The target is a bacterial acyltransferase.

Target sequence: MRFFILLLYYGFLRFLPATDNAYWIFSLFRKTRSWVGHFLFDQCGKQINIEHGANFGTGRGISIGDRSGIGIRAKIRGPLHIGSDVMMGPDVIILTSTHEISRTDIPMREQGGGTGKEDRTVVIGDDVWIGTRVIILPGVKIGSGAVIAAGAVVSRNVPDFAIVGGVPARVIKMRK

Starting minibinder: DELRRYVRRFERILDRAMDNPDFRNRKDVEEMLRLLEEVFRKFGSRLSSLLRAFFFFMFAFALSFLRQ

A model of the two together, with the target as the first chain:
Amino acid sequence: MRFFILLLYYGFLRFLPATDNAYWIFSLFRKTRSWVGHFLFDQCGKQINIEHGANFGTGRGISIGDRSGIGIRAKIRGPLHIGSDVMMGPDVIILTSTHEISRTDIPMREQGGGTGKEDRTVVIGDDVWIGTRVIILPGVKIGSGAVIAAGAVVSRNVPDFAIVGGVPARVIKMRK
Amino acid sequence: DELRRYVRRFERILDRAMDNPDFRNRKDVEEMLRLLEEVFRKFGSRLSSLLRAFFFFMFAFALSFLRQ
Repeated sequence: MRFFILLLYYGFLRFLPATDNAYWIFSLFRKTRSWVGHFLFDQCGKQINIEHGANFGTGRGISIGDRSGIGIRAKIRGPLHIGSDVMMGPDVIILTSTHEISRTDIPMREQGGGTGKEDRTVVIGDDVWIGTRVIILPGVKIGSGAVIAAGAVVSRNVPDFAIVGGVPARVIKMRK
Repeated sequence: DELRRYVRRFERILDRAMDNPDFRNRKDVEEMLRLLEEVFRKFGSRLSSLLRAFFFFMFAFALSFLRQ
């Protein structure tokens, strides 16, 4: 069953039109993509939304809470936890892999993939708004209620209710 | 207009299924299969190539799902 779901999602449903247009058939496409795609995640809440072009690999290691959305053309990978009520703009990238670089006496390609040493899990809390073209680096924890401004590169943990932006992202202000 | 009514029925099934994201509710998929049979019987070749492909793949998925 899983292999069929991967073929149907990545071969067809992923390419169906974006829902930001008001044509009535596009709602059916979005809902079908979301329903078929959600079977691939490790854990999934109610009424999640998967937008056009979203790429989450096999879906392994991903959990997503109620009513959250995976944005248009998102590129995300597990280990990743997304809470409830998360809004994600287009073209968000969430990185969870790295490469060993500690040795300088051999090429990095010979040191192996980033394995084992530290937690690479990205955690996104509840009620987070992630702007368009945001990049989130491995191991980052984003607190509930945070707002990530468009174009930010998030390399550090984000406190609850913080508004962050820039490259690298810094706290601009607090909602509370 | 008539096709839109079938699409709304399809969406209601999906909405209900998405409220129960685990595998325990096979009845939604059975209802979806019956609806898909109606769509093909009622519209057949009058469906656009895209919609025929969409409904065909969903029919195949529903059958595969229920066979497990």

Every structure here, and every verdict on whether a mutation strengthens or weakens binding, comes from computation rather than measurement.

Q: What does F54I+F61M+S64G do to the starting binder?

A: Predicted affinity is much lower. All three sites lie on the binder's third helix, where Phe54 packs among the target's Phe12, Leu13, Leu16, Leu28, Phe29 and Thr32, Phe61 spans a patch including Met1, Phe4, Trp35 and Phe39, and Ser64 touches Phe4. The variant has no reliable pose, but losing two broad rings from such greasy surfaces is a plausible cause.

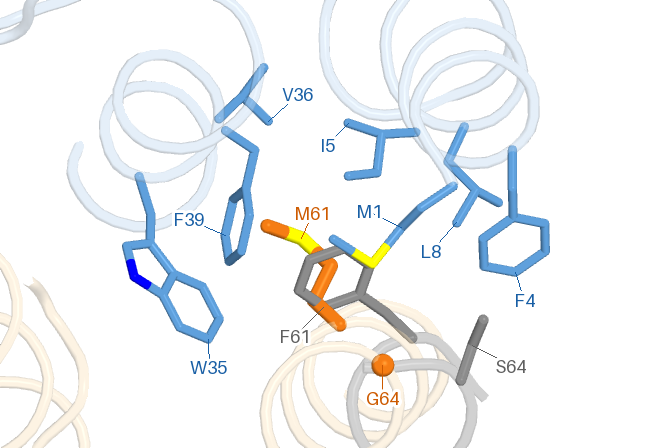
F61M and S64G near the target's Met1, Phe4, Trp35 and Phe39, with old side chains gray, new ones orange and target residues blue. Throughout, dashed lines are the polar contacts of just the one model drawn; a bond that most other predictions lack is treated as absent in the text.

Q: How does E11T+D15Y+Q68V fare?

A: The calculation strongly disfavors it. On the binder's first helix, Glu11 hydrogen-bonds to the target's Ser27 and the Leu28 backbone, and Asp15 forms a salt bridge with Lys31; the terminal Gln68 touches Met1. The variant cannot be placed confidently, perhaps because both negative charges beside Lys31 are gone.

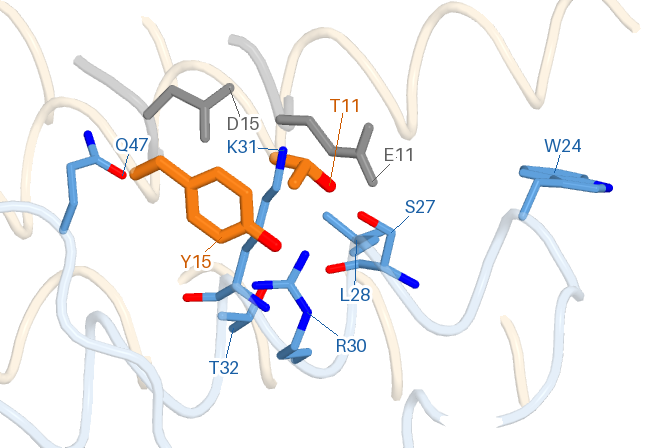
D15Y and E11T, laid onto the earlier pose, near the target's Ser27, Lys31 and Gln47.

Q: What happens with L3F+F10I+A17T?

A: It comes out far behind in the prediction. Along the first helix, Phe3 packs better on the target's Trp24 and Thr17 hydrogen-bonds to Trp35, but Ile10 only grazes Leu28, which the longer Phe10 covers. The binder's Leu14 also slips off the target's Lys31 and Thr32, so lost packing may outweigh the additions.

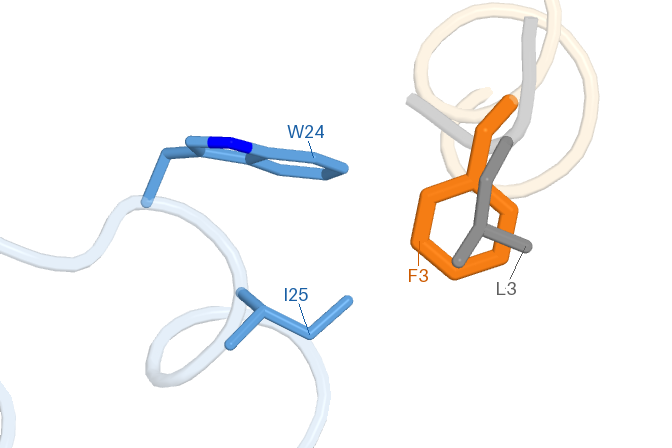
L3F beside the target's Trp24 and Ile25.

Q: What comes of R4W+F54Y+F65I?

A: This step is a large predicted loss. Arg4 lies against the target's Trp24, whereas Trp4 finds no steady partner. Ile65 adds a contact with Trp35, and Tyr54 keeps the phenylalanine's neighbors while hydrogen-bonding to Thr32. A hydroxyl may be costly in that oily pocket, but the binder's Val7 and Glu11 also lose contacts, leaving the cause open.

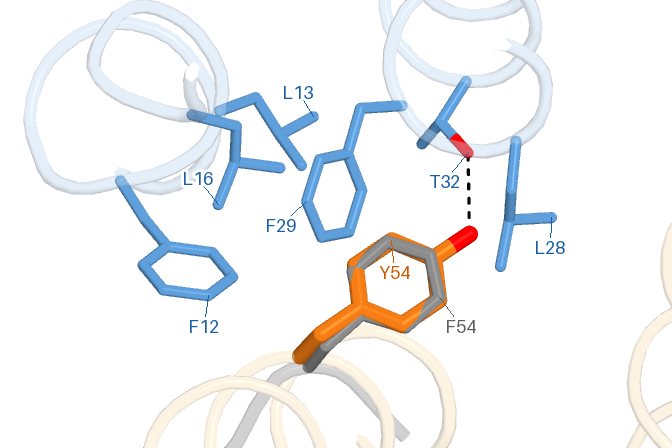
F54Y among the target's Phe12, Leu13, Leu16, Leu28, Phe29 and Thr32.

Q: What is the effect of A53R+F57L?

A: Predicted affinity is higher, and this becomes the parent sequence, the design that subsequent mutations are made on. On the third helix, Arg53 touches the target's Phe12 as alanine did, and Leu57 keeps both Leu8 and Phe12. Arginine's long stem may cover the Phe12 ring better, but unchanged partners do not explain the gain.

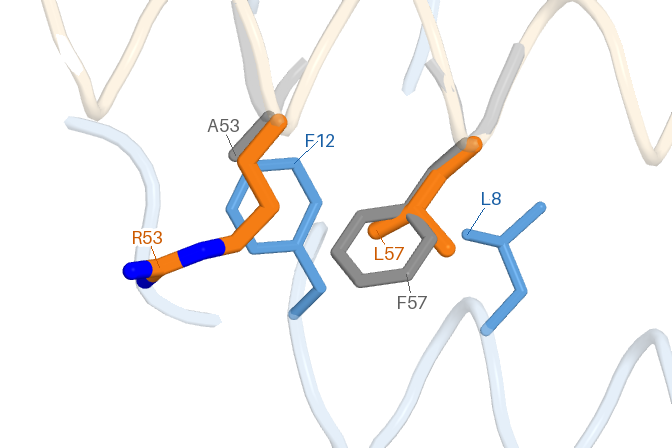
F57L and A53R beside the target's Leu8 and Phe12.

Q: How does L3A+V7P compare with the parent sequence?

A: It is much less likely to bind, by the model. Ala3 loses leucine's contact with the target's Trp24, and Pro7 keeps Trp24 and Ile25 but misses Leu28. Proline also lacks the backbone NH a helix needs, so it may distort the first helix.

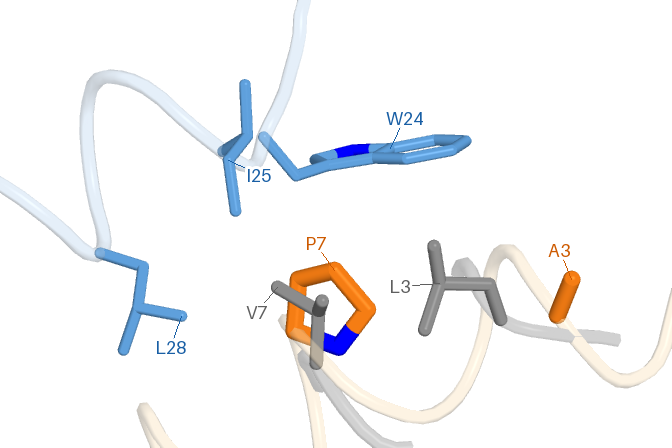
V7P and L3A near the target's Trp24, Ile25 and Leu28.

Q: What does F54M+F55H+F61M do?

A: The prediction puts it far behind, with no dependable pose. Flexible methionines replace both rings in the target's main hydrophobic patches, and polar histidine replaces Phe55, which only brushes Leu28. Methionine is greasy but may not fill the space of a flat ring.

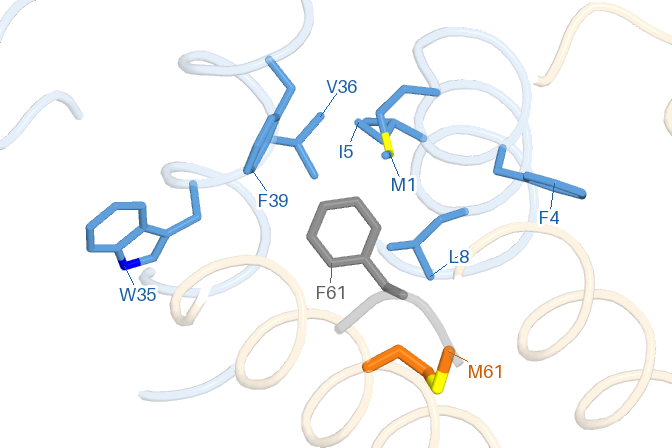
F61M near the target's Met1, Phe4, Ile5, Leu8, Trp35 and Phe39.

Q: What about E11A+M18Q?

A: Predicted affinity is lower. Ala11 keeps only the target's Lys31, giving up the hydrogen bonds to Ser27 and Leu28. Further along the first helix, Gln18 gains a hydrogen bond to the Ile48 backbone but loses methionine's packing on Ser34 and Ile48 and its backbone bond with Gln47. The new bond apparently does not repay these losses.

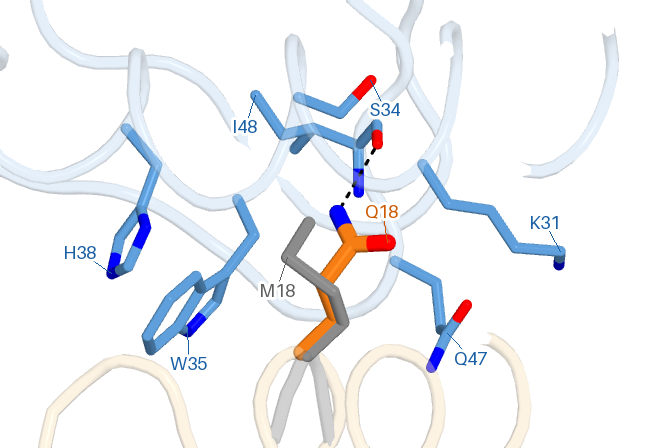
M18Q near the target's Ser34, Trp35, Gln47 and Ile48.

Q: How does R4M+F54L turn out?

A: It is heavily disfavored by the calculation and cannot be docked with confidence. The binder gives up Arg4 beside the target's Trp24 and the ring between Phe12 and Phe29. Leucine may underfill that pocket, though both positions have also changed together in another large loss, so either could matter.

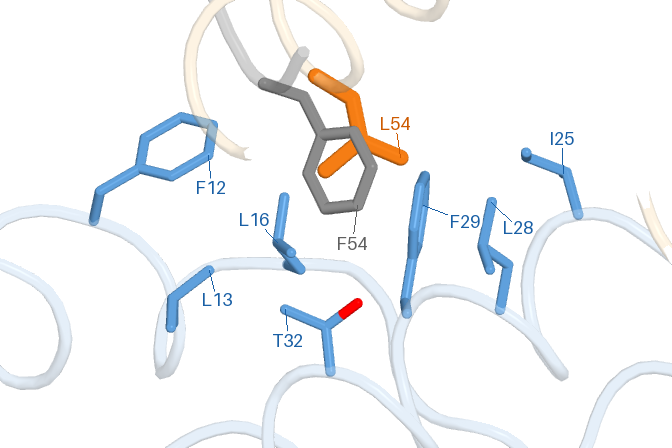
F54L among the target's Phe12, Leu16, Leu28, Phe29 and Thr32.

Q: What follows from I13V+P21G+L50R?

A: A large predicted loss follows, without a trustworthy pose. The binder's Ile13 has no steady target contact, Pro21 holds a loop near the target's Lys46, and Leu50 packs on Phe12 and Phe29. Glycine could loosen the loop, and arginine brings charge to a hydrophobic site.

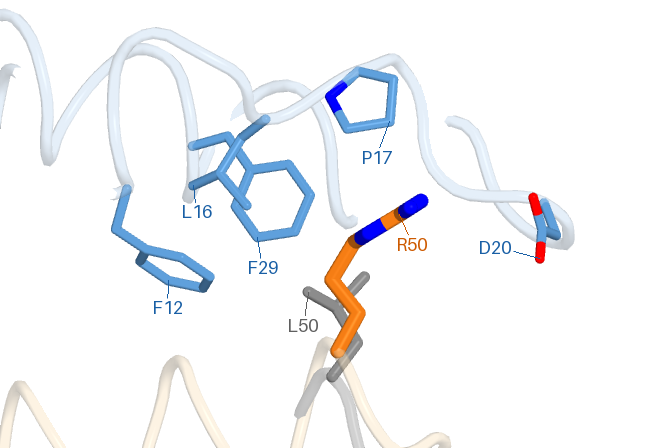
L50R near the target's Phe12, Leu16 and Phe29.

Q: What does F23P+R46E+S64R change?

A: It comes out ahead in the prediction and becomes the parent sequence. Pro23 rests on the target's Phe39, where Phe23 has no steady contact in the preceding parent, and may stiffen its loop. Arg64 reaches Met1 as well as Phe4, while the binder's loop position 46 stays off the target. The added packing may help, but no mutation is tested alone.

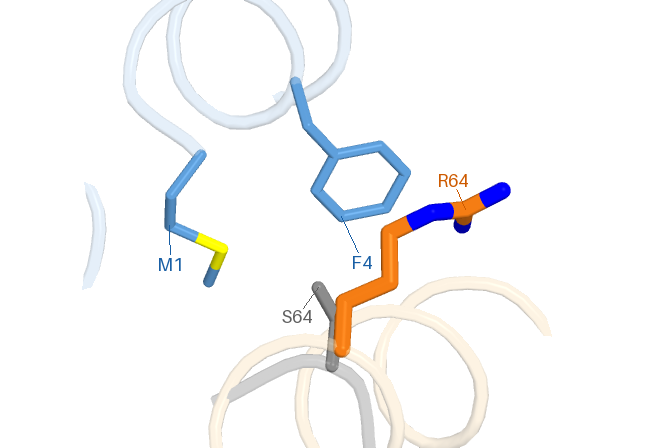
S64R beside the target's Met1 and Phe4.

Q: How does L14V+L51Q+F61L fare?

A: Predicted affinity is far lower. Val14 loses the target's Thr32, polar Gln51 loses Phe29, and Leu61 keeps only Phe4 and Leu8. Hydrophobic coverage thins on both the first and third helices, which likely explains the drop.

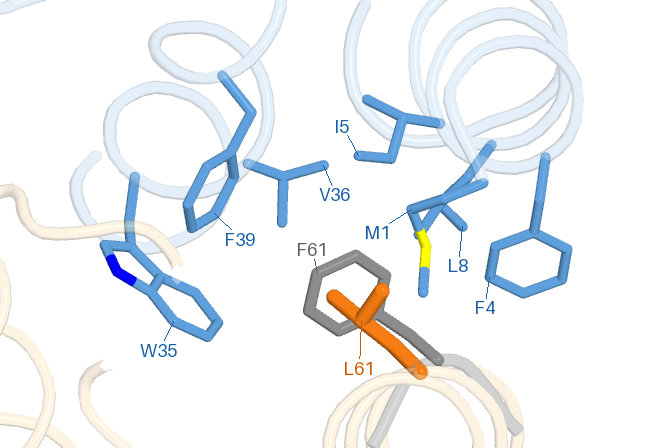
F61L near the target's Phe4, Leu8, Trp35 and Phe39.

Q: What happens with F10L+D19E?

A: The calculation strongly disfavors it, conservative as both mutations are. Leu10 still touches the target's Leu28, and Glu19 still hydrogen-bonds to Gln47 but no longer packs against it. The binder's Met18 loses Gln47 and Ile48, suggesting that the end of the first helix needs a precise fit.

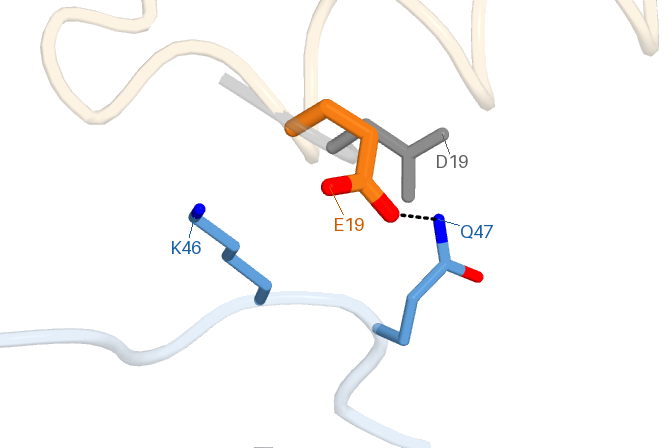
D19E beside the target's Lys46 and Gln47.

Q: What is the effect of F61L+F65L?

A: It is a predicted loss. Leu61 no longer reaches the target's Met1, Ile5 or Phe39, although Leu65 keeps its partners and adds Trp35. The binder's Pro23 and Arg24 gain contacts while Met18 leaves Gln47 and Ile48, hinting that smaller side chains let the binder shift.

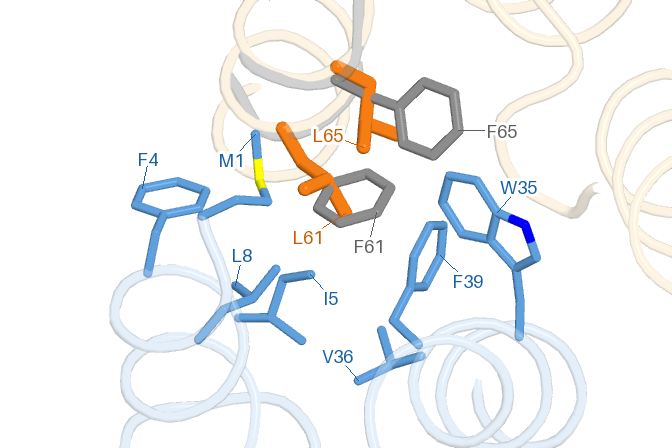
F61L and F65L near the target's Met1, Ile5, Trp35 and Phe39.

Q: What comes of D19E+L33R+F65L?

A: This variant is far less likely to bind, by the model, and its pose is uncertain. It alters the binder's contacts with the target's Gln47, Met1 and Phe39. Leu33, on the second helix, has no steady target contact, so arginine there might disturb the binder's own fold.

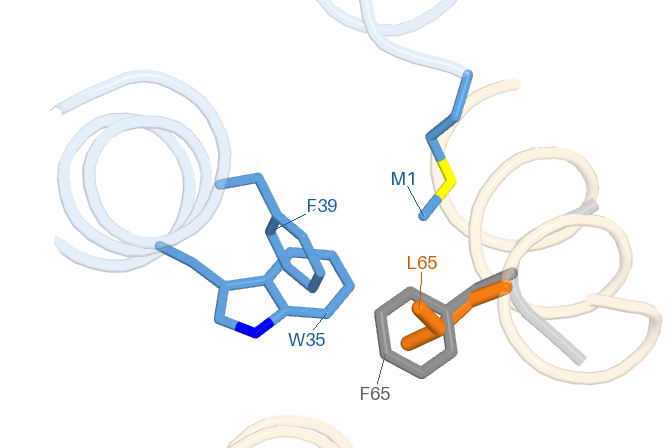
F65L near the target's Met1, Trp35 and Phe39.

Q: How does L50V+F61L+F65L compare?

A: It falls behind the parent sequence in the prediction. The shorter Val50 loses the target's Phe29 and only skims Phe12 and Leu16. The two leucines behave as before and the binder's Met18 again leaves Gln47 and Ile48, so the loss need not come from valine.

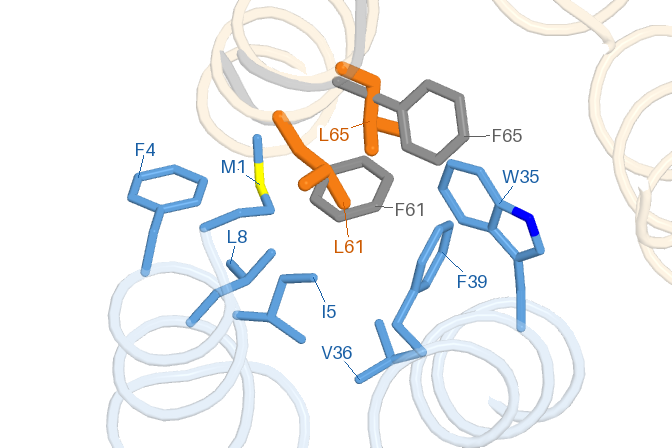
F61L and F65L near the target's Phe4, Leu8, Trp35 and Phe39.

Q: What does R53I+F61L+F65L do?

A: Predicted affinity is lower. Ile53 touches the target's Phe12 just as arginine does, while Leu61 again covers less than phenylalanine. The binder's Pro23 gains a backbone hydrogen bond to Trp35, which apparently cannot offset this or the loss of Met18's contacts with Gln47 and Ile48.

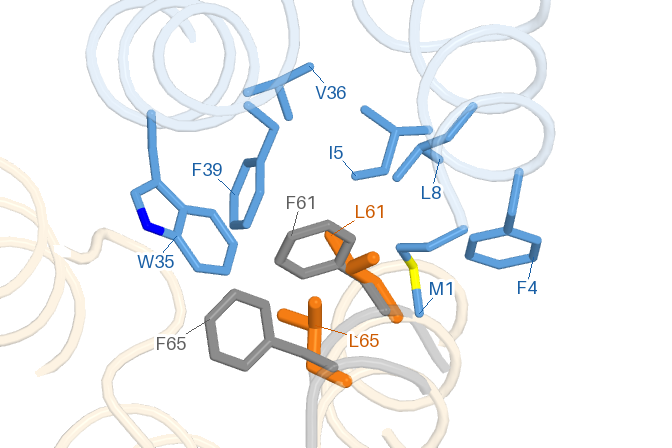
F61L and F65L beside the target's Met1, Phe4, Trp35 and Phe39.

Q: What about L3I+R53K+F61L?

A: It is disfavored by the calculation. Ile3 makes only slight contact with the target's Trp24, and Lys53 keeps Phe12. Even with the binder's Phe65 intact, Leu61 misses Met1, Ile5 and Phe39, and Met18 loses Gln47. The recurring pattern implicates F61L, though no step isolates it.

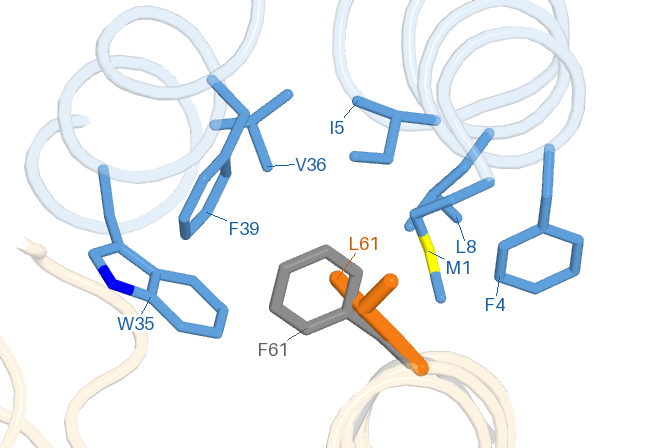
F61L near the target's Met1, Ile5, Leu8 and Phe39.

The best design overall carries A53R+F57L and F23P+R46E+S64R, and comes out ahead of the start with a confidently predicted interface.

Final sequence: DELRRYVRRFERILDRAMDNPDPRNRKDVEEMLRLLEEVFRKFGSELSSLLRRFFFLMFAFALRFLRQ

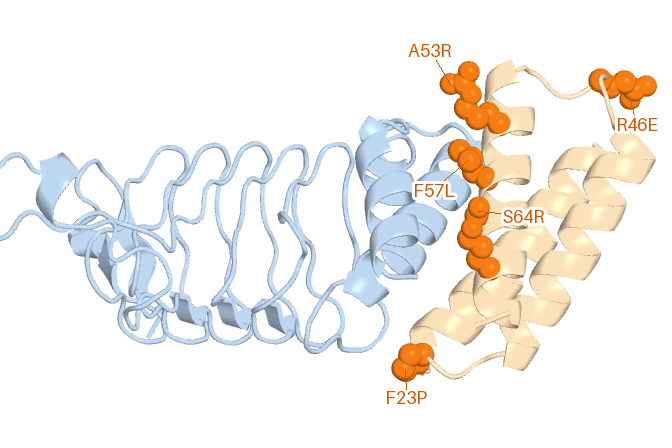
The final complex, with the target pale blue, the binder pale orange and side chains that differ from the start as orange spheres.

For this target, the predictions favor broad hydrophobic coverage from the binder's third helix: Phe54 in the pocket around the target's Phe12 and Phe29, and Phe61 across Met1, Phe4 and Phe39. The binder's Leu50, Leu51, Leu57, Met58 and Phe65 extend that surface, with long arginines accepted at positions 53 and 64 and proline at loop position 23.

On the first helix, they favor keeping Leu3, Arg4, Val7, Phe10 and Leu14 along the target's stretch from Trp24 to Trp35, acidic Glu11 and Asp15 near Ser27 and Lys31, and Met18 and Asp19 against Gln47. They disfavor designs that replace the rings at 54 or 61, put proline inside the first helix, or swap the leucines at 50 or 51 for polar side chains. Since every step combines mutations, these preferences for individual positions remain inferences.